# Design review: an antibody Fv against ribonuclease VapC

The antibody covered a mostly helical surface of the bacterial ribonuclease VapC, where nonpolar side chains lay among polar and charged ones, bordered by several loop residues. All structures and effects described here were computed, and none was verified by measurement.

Target sequence: MFVNASAVISIIDGEEDAVVLSARMTQASPIYISPVVIFETVAGLARKRASPMEVAERSVDIFIEQTDAQIIDITAEIGRHAVNAFNTFGRGRHKASLNMGDCFAYACAKAHNMPLLLKGNDFPYTDIEVA

Starting Fv: VH: QVQLQQSGAEVKKPGESLKISCEASGYTFTSYKIGWVRQMPGKGLEWMGIINLGTGKIRYSPPFQGQVTITADRSITTAYLEWSSLKASDTAMYYCARIGVLSLFDPLDPWGQGTLVTVSS VL: DIQMTQSPDSLAVSLGERATINCESSQTLSHPYFRKDFLAWYQQKPGQPPKLLISWASRRASGVPDRFSGSGSGTSFTLTISSLQAEDVAVYYCQQHLHYPLTFGQGTRLEIK

Co-folded model of the target and the binder:
């Protein structure tokens, strides 16, 4: 299962759906993230709490340690998949309105043929299996 | 029903090898971790290490690093604790326990019934 | 490694009275984002494996009587038994689950006075 930044942020910050997302993540193995997910999660948490980046980084490190999340490398091939995802489903091009991070999450999940764990409604308008 | 069934008590001599087992049932084995805990006679609980059954990743507590080997066989939903050469000081009760992923899942629940290992010279 | 220290090492309490067990960690077990303390309490009755009582410092596990409560945050935690019953004779352990290696307190033996 590939886990998008929106899901990781919700779990770490204890948002209202953190329980459901955590339960779904526990039912799946292995758990995968990417360097883009790490960046977006750290940046998102720091912005949301108006906190230093170091504090947000430590929380993401705890998440990775606790879940034993595996990190998928962003290859040139995944980059091309992300461009194709943006062209098809991107903000200003489709009602799914995917941002750059979403396009990379889509690309990683698609390239590795795995379901995607996320929060929100962006991906139901795409062809990816939502976990 | 979630259960961890451990192998039976062992009586061994110093220098012998041993592999004890923890068989899981009633849940998705690869969605959780299995941890091992030592309890020396009359003493408290000591964390030995953990295996993630989904990834195969193993983490040892420093005193046990290089002293034991934790493995698993997913095909029979079983975790193992192994010594290549037992010492008299390895005489203890050994528990396995299931550990959940981060958030609302309890860290060590359930526990196996324990395996008593006696190493006498 | 995070060291866990319990007090007292042993405790004798009369039936129906309040028992209090303390646990201190060498590092904070709380995190501002998670909004939880990564501390668990276990009960081990004679001849039995340990049993989870409390997770996340204060959350009772399923089937645990409400006379058991956990409190505290950061580095200082307390297990309270509000009205001691005969079946509560056991050794109690605290345990941190924030960082590997996971670590236990040395245990507190509880007896009936």
């Amino acid at each position: 299962m590939f886990v998008n930044a929106s899901a990781v942020i919700s779990i770490i910050d204890g948002e209202e759906d953190a329980v459901v997302l955590s339960a779904r993540m526990t039912q799946a193995s292995p758990i995968y993230i990417s360097p883009v997910v790490i960046f977006e999660t750290v940046a998102g948490l720091a912005r949301k709490r108006a906190s230093p980046m170091e504090v947000a980084e430590r929380s993401v490190d705890i998440f990775i340690e606790q879940t034993d999340a595996q990190i998928i490398d962003i290859t040139a091939e995944i980059g091309r998949h992300a461009v194709n995802a943006f062209n098809t489903f991107g903000r200003g091009r489709h009602k799914a309105s995917l941002n750059m991070g979403d396009c990379f999450a889509y690309a990683c999940a698609k390239a590795h043929n795995m379901p995607l764990l996320l929060k929100g409604n962006d991906f139901p308008y795409t062809d990816i299996e939502v976990a | 029903q979630v259960q961890l069934q451990q192998s039976g008590a062992e009586v061994k001599k110093p220098g012998e090898s041993l592999k004890i087992s923890c068989e899981a049932s009633g849940y998705t084995f690869t969605s959780y971790k299995i941890g091992w805990v030592r309890q020396m006679p009359g003493k408290g609980l000591e964390w030995m290490g953990i295996i993630n059954l989904g990834t195969g990743k193993i983490r040892y507590s420093p005193p046990f690093q290089g002293q034991v080997t934790i493995t698993a066989d997913r095909s029979i939903t079983t975790a193992y604790l192994e010594w290549s050469s037992l010492k008299a000081s390895d005489t203890a009760m050994y528990y396995c326990a299931r550990i959940g992923v981060l958030s609302l899942f309890d860290p060590l629940d359930p526990w196996g019934q324990g395996t008593l290992v006696t190493v006498s010279s | 490694d995070i060291q866990m220290t319990q007090s007292p090492d042993s405790l004798a309490v009369s039936l129906g009275e309040r028992a209090t067990i303390n646990c201190e960690s060498s590092q904070t077990l709380s995190h501002p984002y998670f909004r939880k303390d990564f501390l668990a309490w276990y009960q081990q009755k004679p001849g039995q494996p340990p049993k989870l009582l409390i997770s996340w410092a204060s959350r009772r596990a399923s089937g645990v009587p409400d006379r058991f409560s956990g409190s505290g945050s950061g580095t200082s935690f307390t297990l309270t038994i509000s009205s001691l019953q005969a079946e509560d004779v056991a050794v109690y352990y605290c345990q941190q689950h924030l960082h590997y290696p996971l670590t236990f307190g040395q245990g507190t033996r509880l007896e009936i006075k």

Numbering runs sequentially along each chain and follows no antibody scheme. Binder positions are introduced as heavy-chain or light-chain, and all other residues belong to VapC.

At the start, heavy-chain Lys33, Asn52, Lys57 and Arg59 surrounded the target's Asp68. CDR-L3 lay against Ile62, Glu65 and Gln66, while CDR-L1 covered a patch around Ile12, Leu45 and Ser59. Each variant was compared with the baseline, the best design up to that point.

## 1. Heavy-chain Ser103→Glu

Consider heavy-chain Ser103→Glu, which was predicted to worsen binding. The CDR-H3 serine had only grazed Ser22, and the variant could not be placed reliably on the target, so the contacts left the loss unexplained.

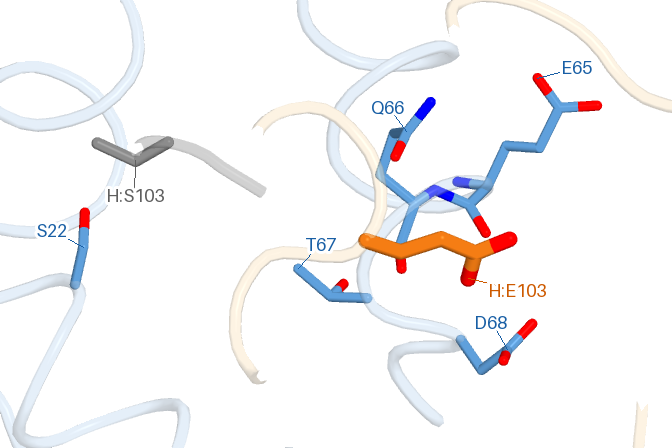
Heavy-chain Ser103→Glu is overlaid on the earlier pose, with the old side chain gray, the new one orange, and target residues including Ser22 and Gln66 blue. Here and below, any dashes link polar atoms that lie close in one sampled model; a bond that most other predictions lack is treated as absent in the text.

## 2. Light-chain Phe34→Ile and Leu98→Met

The model suggested that light-chain Phe34→Ile and Leu98→Met left affinity lower than before. The phenylalanine had rested against Ile12, Ser59 and Ile62, and the leucine against Ile62. No dependable pose emerged. Either mutation may have disturbed this largely nonpolar fit.

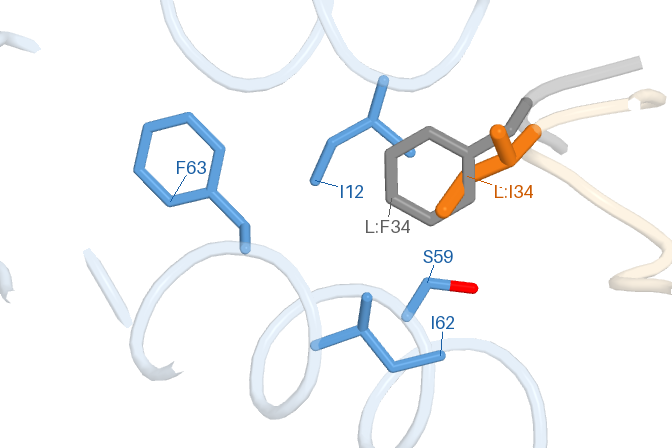
Light-chain Phe34→Ile is shown with target Ile12, Ser59, Ile62 and Phe63.

## 3. Heavy-chain Tyr32→His; light-chain Pro32→Gln and Tyr33→Thr

Bearing these mutations, the antibody was predicted to bind less strongly, and its placement became uncertain. The heavy-chain tyrosine had touched Thr26, while the proline made little contact. The light-chain tyrosine had covered Ile12, Leu45, Arg49, Val55, Ala56 and Ser59. Threonine probably could not span that patch, though its effect was not isolated.

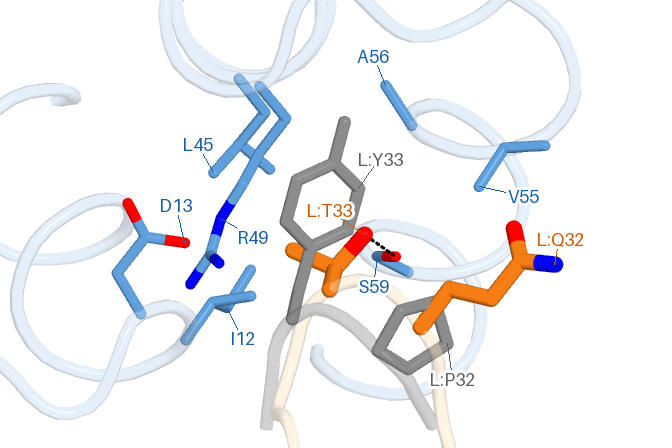
Light-chain Tyr33→Thr and Pro32→Gln are shown with target Ile12, Leu45, Arg49 and Val55.

## 4. Light-chain Arg35→Ile

With light-chain Arg35→Ile swapped in, the antibody ended up a weaker predicted binder, without a trustworthy pose. The arginine had hydrogen-bonded to the Asp13 backbone while sitting near the positive Arg49. Its polar contact may have been worth more than relief from that repulsion.

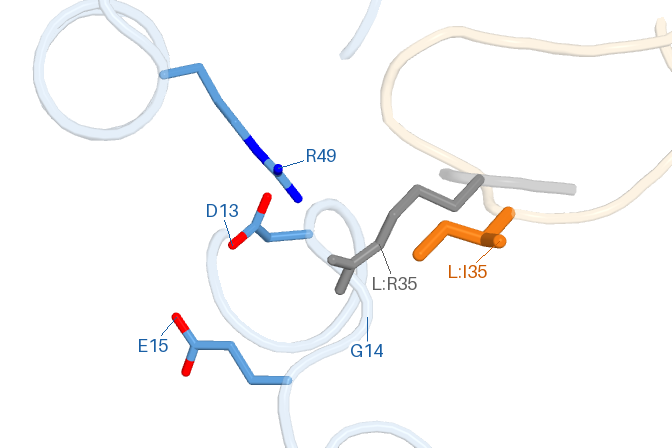
Light-chain Arg35→Ile is shown with target Asp13, Glu15 and Arg49.

## 5. Heavy-chain Thr55→Ser and Ile99→Arg

Consider this pair, which greatly improved predicted binding and became the baseline. In CDR-H2, serine kept threonine's contact with Pro30 but lost Gln70. In CDR-H3, isoleucine had made no steady contact, whereas the longer, polar arginine hydrogen-bonded to Gln66. That bond plausibly helped, although the mutations came together and CDR-L1 contacts also rearranged.

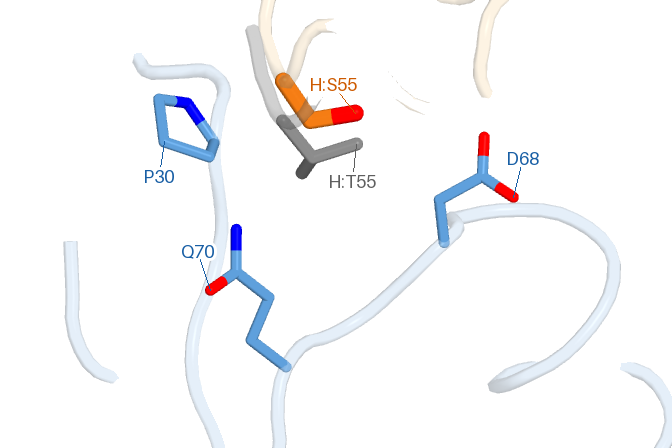
Heavy-chain Thr55→Ser is shown with target Pro30, Asp68 and Gln70.

## 6. Heavy-chain Arg99→Ile and Val101→Ile; light-chain His99→Gln

The model suggested that these mutations left affinity far lower. Reverting the arginine removed its Gln66 bond, and the light-chain glutamine bonded to Arg58 where histidine had bonded to Glu65. Heavy-chain position 101 touched Thr67 either way. The altered hydrogen bonds were the likelier cause.

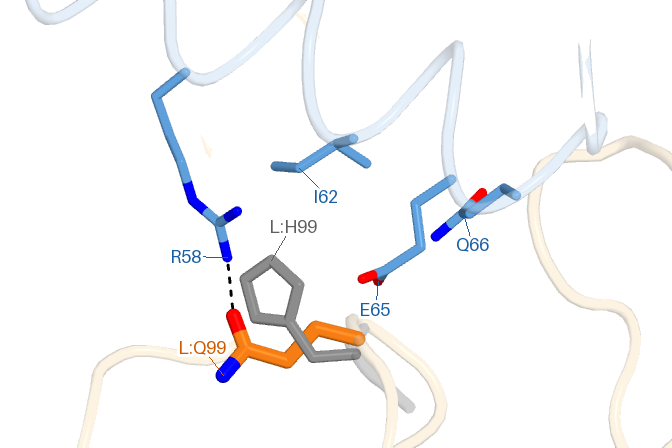
Light-chain His99→Gln is shown with target Arg58, Ile62, Glu65 and Gln66.

## 7. Light-chain Tyr33→Phe, Phe34→Tyr and Tyr100→Leu

Carrying these mutations, the antibody was expected to bind far less strongly. Light-chain Phe33 kept most of the packing but, lacking a hydroxyl, made no bonds to Ser51 or the Ala56 backbone. Light-chain position 34 lost Gly14, and position 100 lost its backbone bond to Glu65. The pose also shifted, obscuring any single cause.

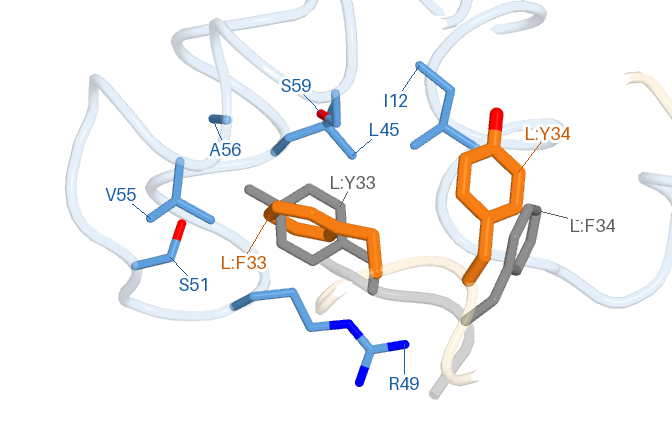
Light-chain Tyr33→Phe and Phe34→Tyr are shown with target Ile12, Leu45, Ser51 and Ala56.

## 8. Heavy-chain Ser31→Thr and Val101→Gln; light-chain Tyr33→Phe

Swapping these in produced a much weaker binder in the model, again with a shifted pose. Threonine lost serine's bond to the Thr26 backbone, and glutamine traded valine's Thr67 packing for a backbone bond to Thr26. Phenylalanine again gave up tyrosine's hydrogen bonds and Ser59 contact, making it a recurring but unproven suspect.

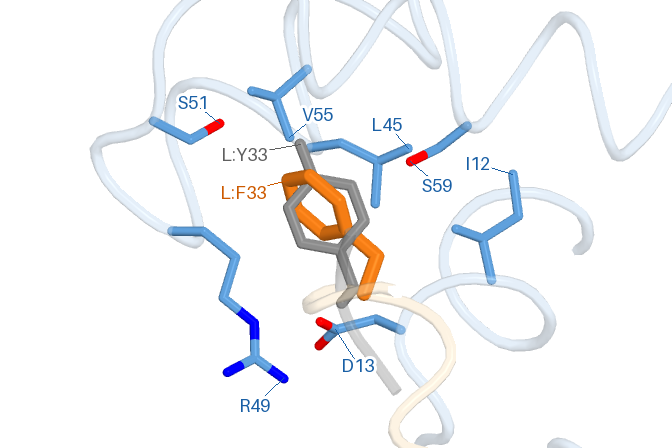
Light-chain Tyr33→Phe is shown with target Leu45, Arg49, Ser51 and Ser59.

## 9. Heavy-chain Thr30→Arg, Arg99→Tyr and Leu102→Tyr

Consider this combination, which worsened predicted binding. On the heavy chain, position 30 still only brushed Ser29, and Tyr99 retained a bond to Gln66. Heavy-chain Tyr102 met Thr26 where leucine had lain against Met25 and Thr67. Losing that packing, or the arginine at position 99, could have contributed.

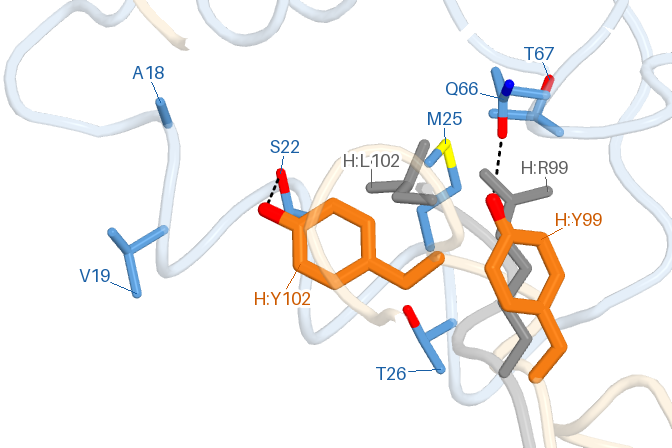
Heavy-chain Leu102→Tyr and Arg99→Tyr are shown with target Met25, Thr26, Gln66 and Thr67.

## 10. Light-chain Leu102→Phe

The model suggested that light-chain Leu102→Phe left affinity higher, and it joined the baseline. The CDR-L3 leucine had no lasting target contact, and phenylalanine only skimmed Gln66. However, heavy-chain Leu104 now settled against Met25, Thr26 and Thr67, while heavy-chain Arg59 lost its bond to the Glu65 backbone. The larger ring may have helped indirectly by positioning CDR-H3.

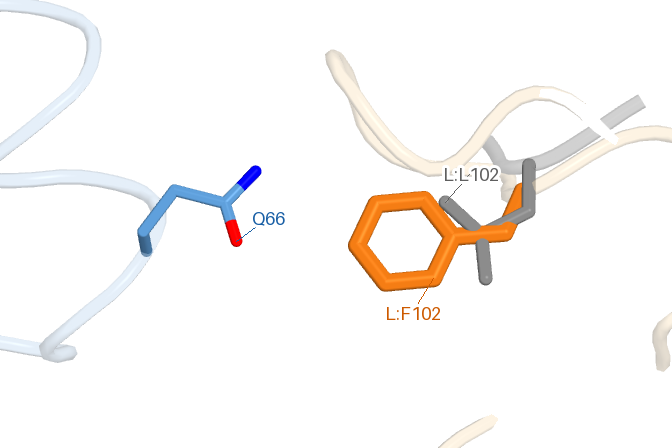
Light-chain Leu102→Phe is shown with target Gln66.

## 11. Heavy-chain Ser31→Thr, Leu104→Gly and Phe105→Trp

Bearing these mutations, the antibody bound less strongly in the model. Threonine lost the bond to the Thr26 backbone, and glycine gave up leucine's packing on Met25, Thr26 and Thr67. Tryptophan kept phenylalanine's contacts with Ile11, Phe63 and Gln66 and added Thr67, apparently too little to compensate.

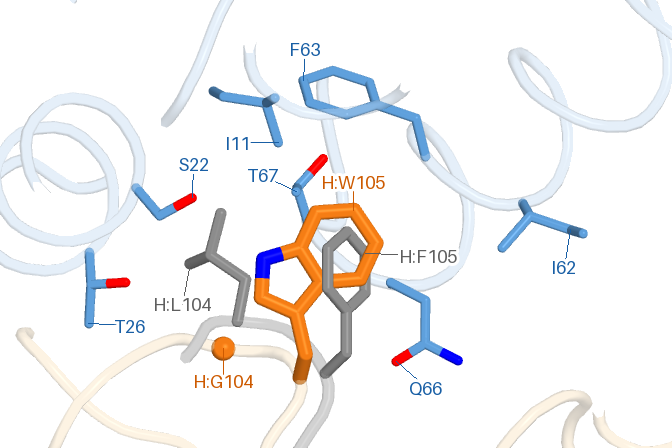
Heavy-chain Phe105→Trp and Leu104→Gly are shown with target Ile11, Thr26, Phe63 and Thr67.

## 12. Heavy-chain Leu104→Arg; light-chain Pro32→Leu

With both swapped in, the antibody ended up a weaker predicted binder. Arginine found no stable contact, suggesting that a charged side chain suited the Met25 patch poorly. Light-chain position 32 also moved from Ser59 and Ile62 to Val55, so either mutation could have been responsible.

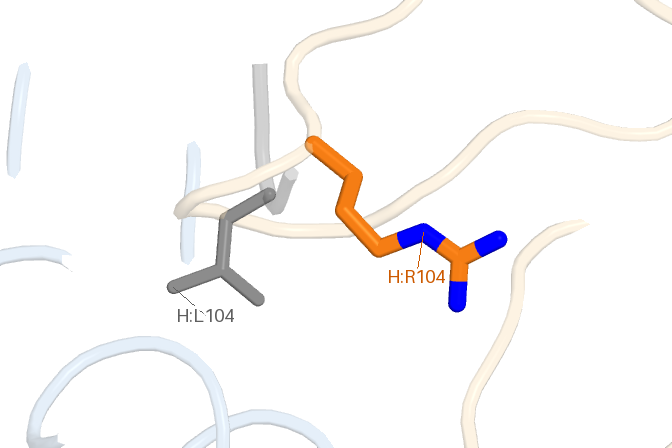
Heavy-chain Leu104→Arg is shown with the old binder overlaid on the new pose and no target residue near enough to draw.

## 13. Heavy-chain Asn52→Gly and Gly54→Ser; light-chain Tyr33→Pro

Consider this set, which sharply worsened predicted binding. Glycine removed asparagine's hydrogen bond to Asp68, and proline retained only Ser59 from tyrosine's broad footprint. The new serine gained packing and a backbone bond at Ser29, but the losses on both chains probably outweighed them.

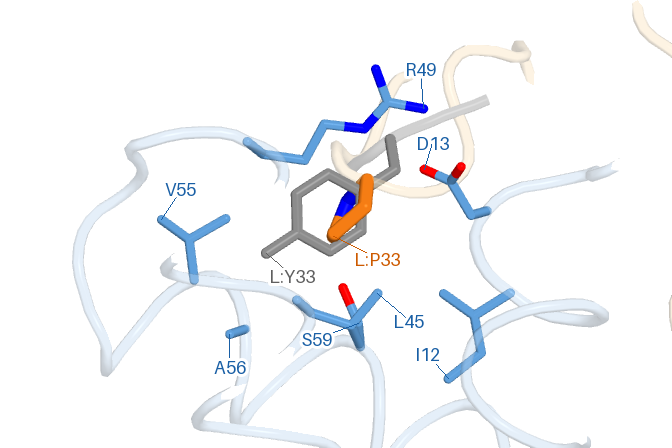
Light-chain Tyr33→Pro is shown with target Ile12, Leu45, Arg49 and Ser59.

## 14. Heavy-chain Arg99→Tyr

The model suggested that heavy-chain Arg99→Tyr alone left affinity lower. This time tyrosine did not keep the Gln66 bond, while heavy-chain Leu104 lost Thr26 and heavy-chain Phe105 lost Ile11. Arginine may therefore have supported the surrounding loop as well as bonding to the target.

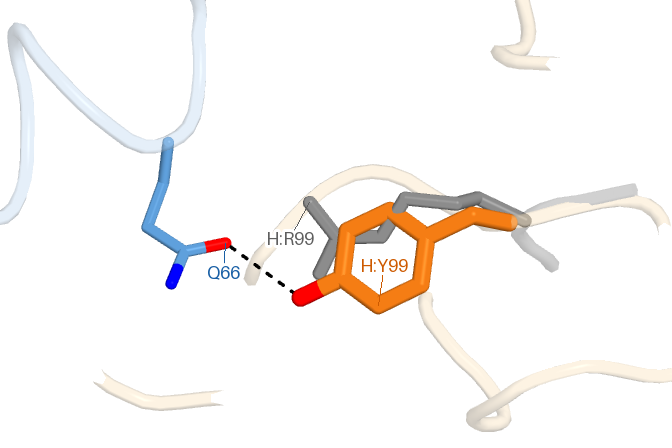
Heavy-chain Arg99→Tyr is shown with target Gln66.

## 15. Heavy-chain Val101→Ile; light-chain His31→Asp and Tyr33→Leu

Swapping these in gave a stronger predicted binder and a new baseline. Aspartate kept histidine's Ile62 contact and added a hydrogen bond to Ser59, a natural partner for a carboxylate. Leucine lost tyrosine's hydrogen bonds and its Ile12 and Val55 contacts, but still covered Leu45, Arg49, Ala56 and Ser59, and its backbone bonded to Arg49. Isoleucine had no steady contact where valine had grazed Thr26. The new CDR-L1 bonds may have offset the losses, but no mutation was isolated.

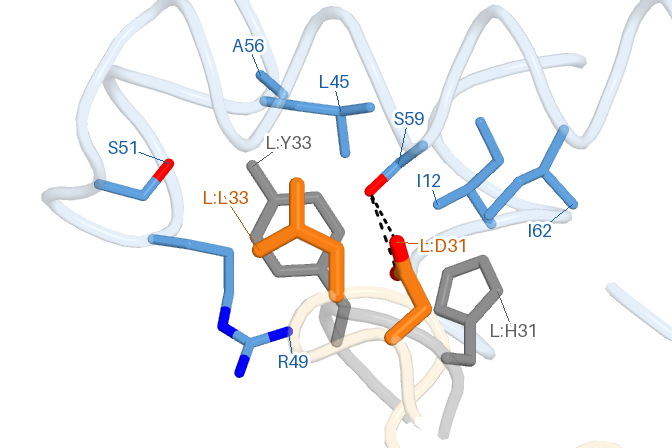
Light-chain Tyr33→Leu and His31→Asp are shown with target Leu45, Arg49, Ser59 and Ile62.

## The resulting design and what VapC wants

Variant 15 was the best overall, with a confidently modelled interface and far better predicted binding than the start. It carried heavy-chain Thr55→Ser, Ile99→Arg and Val101→Ile, with light-chain His31→Asp, Tyr33→Leu and Leu102→Phe.

Final Fv: VH: QVQLQQSGAEVKKPGESLKISCEASGYTFTSYKIGWVRQMPGKGLEWMGIINLGSGKIRYSPPFQGQVTITADRSITTAYLEWSSLKASDTAMYYCARRGILSLFDPLDPWGQGTLVTVSS VL: DIQMTQSPDSLAVSLGERATINCESSQTLSDPLFRKDFLAWYQQKPGQPPKLLISWASRRASGVPDRFSGSGSGTSFTLTISSLQAEDVAVYYCQQHLHYPFTFGQGTRLEIK

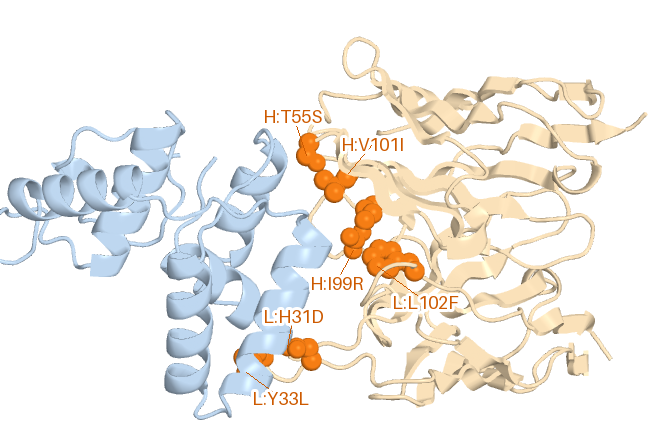
The final complex shows the target in pale blue and the binder in pale orange, with side chains changed from the start as orange spheres.

The predictions favored hydrogen-bond donors and positive charge around Gln66 and Asp68. Heavy-chain Arg99 served the former and outperformed tyrosine. Heavy-chain Lys33, Asn52 and Arg59 held the latter, though none was tested alone. Nearby, the model favored hydrophobic bulk: heavy-chain Leu104 on Met25 and Thr67, heavy-chain Phe105 on Ile11 and Phe63, and light-chain Phe102, probably as indirect support.

On the light chain, the favored CDR-L1 combined Asp31 bonding to target Ser59, Leu33 and Phe34 covering nonpolar surface, and Arg35 pairing with target Asp13. Position 33 did not need an aromatic ring in that setting, although variants with threonine, proline or phenylalanine there fared worse.

The predictions argued against glutamate at heavy-chain 103 and isoleucine at light-chain 35. Less certainly, because other mutations accompanied them, they also disfavored glycine or arginine at heavy-chain 104 and threonine at heavy-chain 31.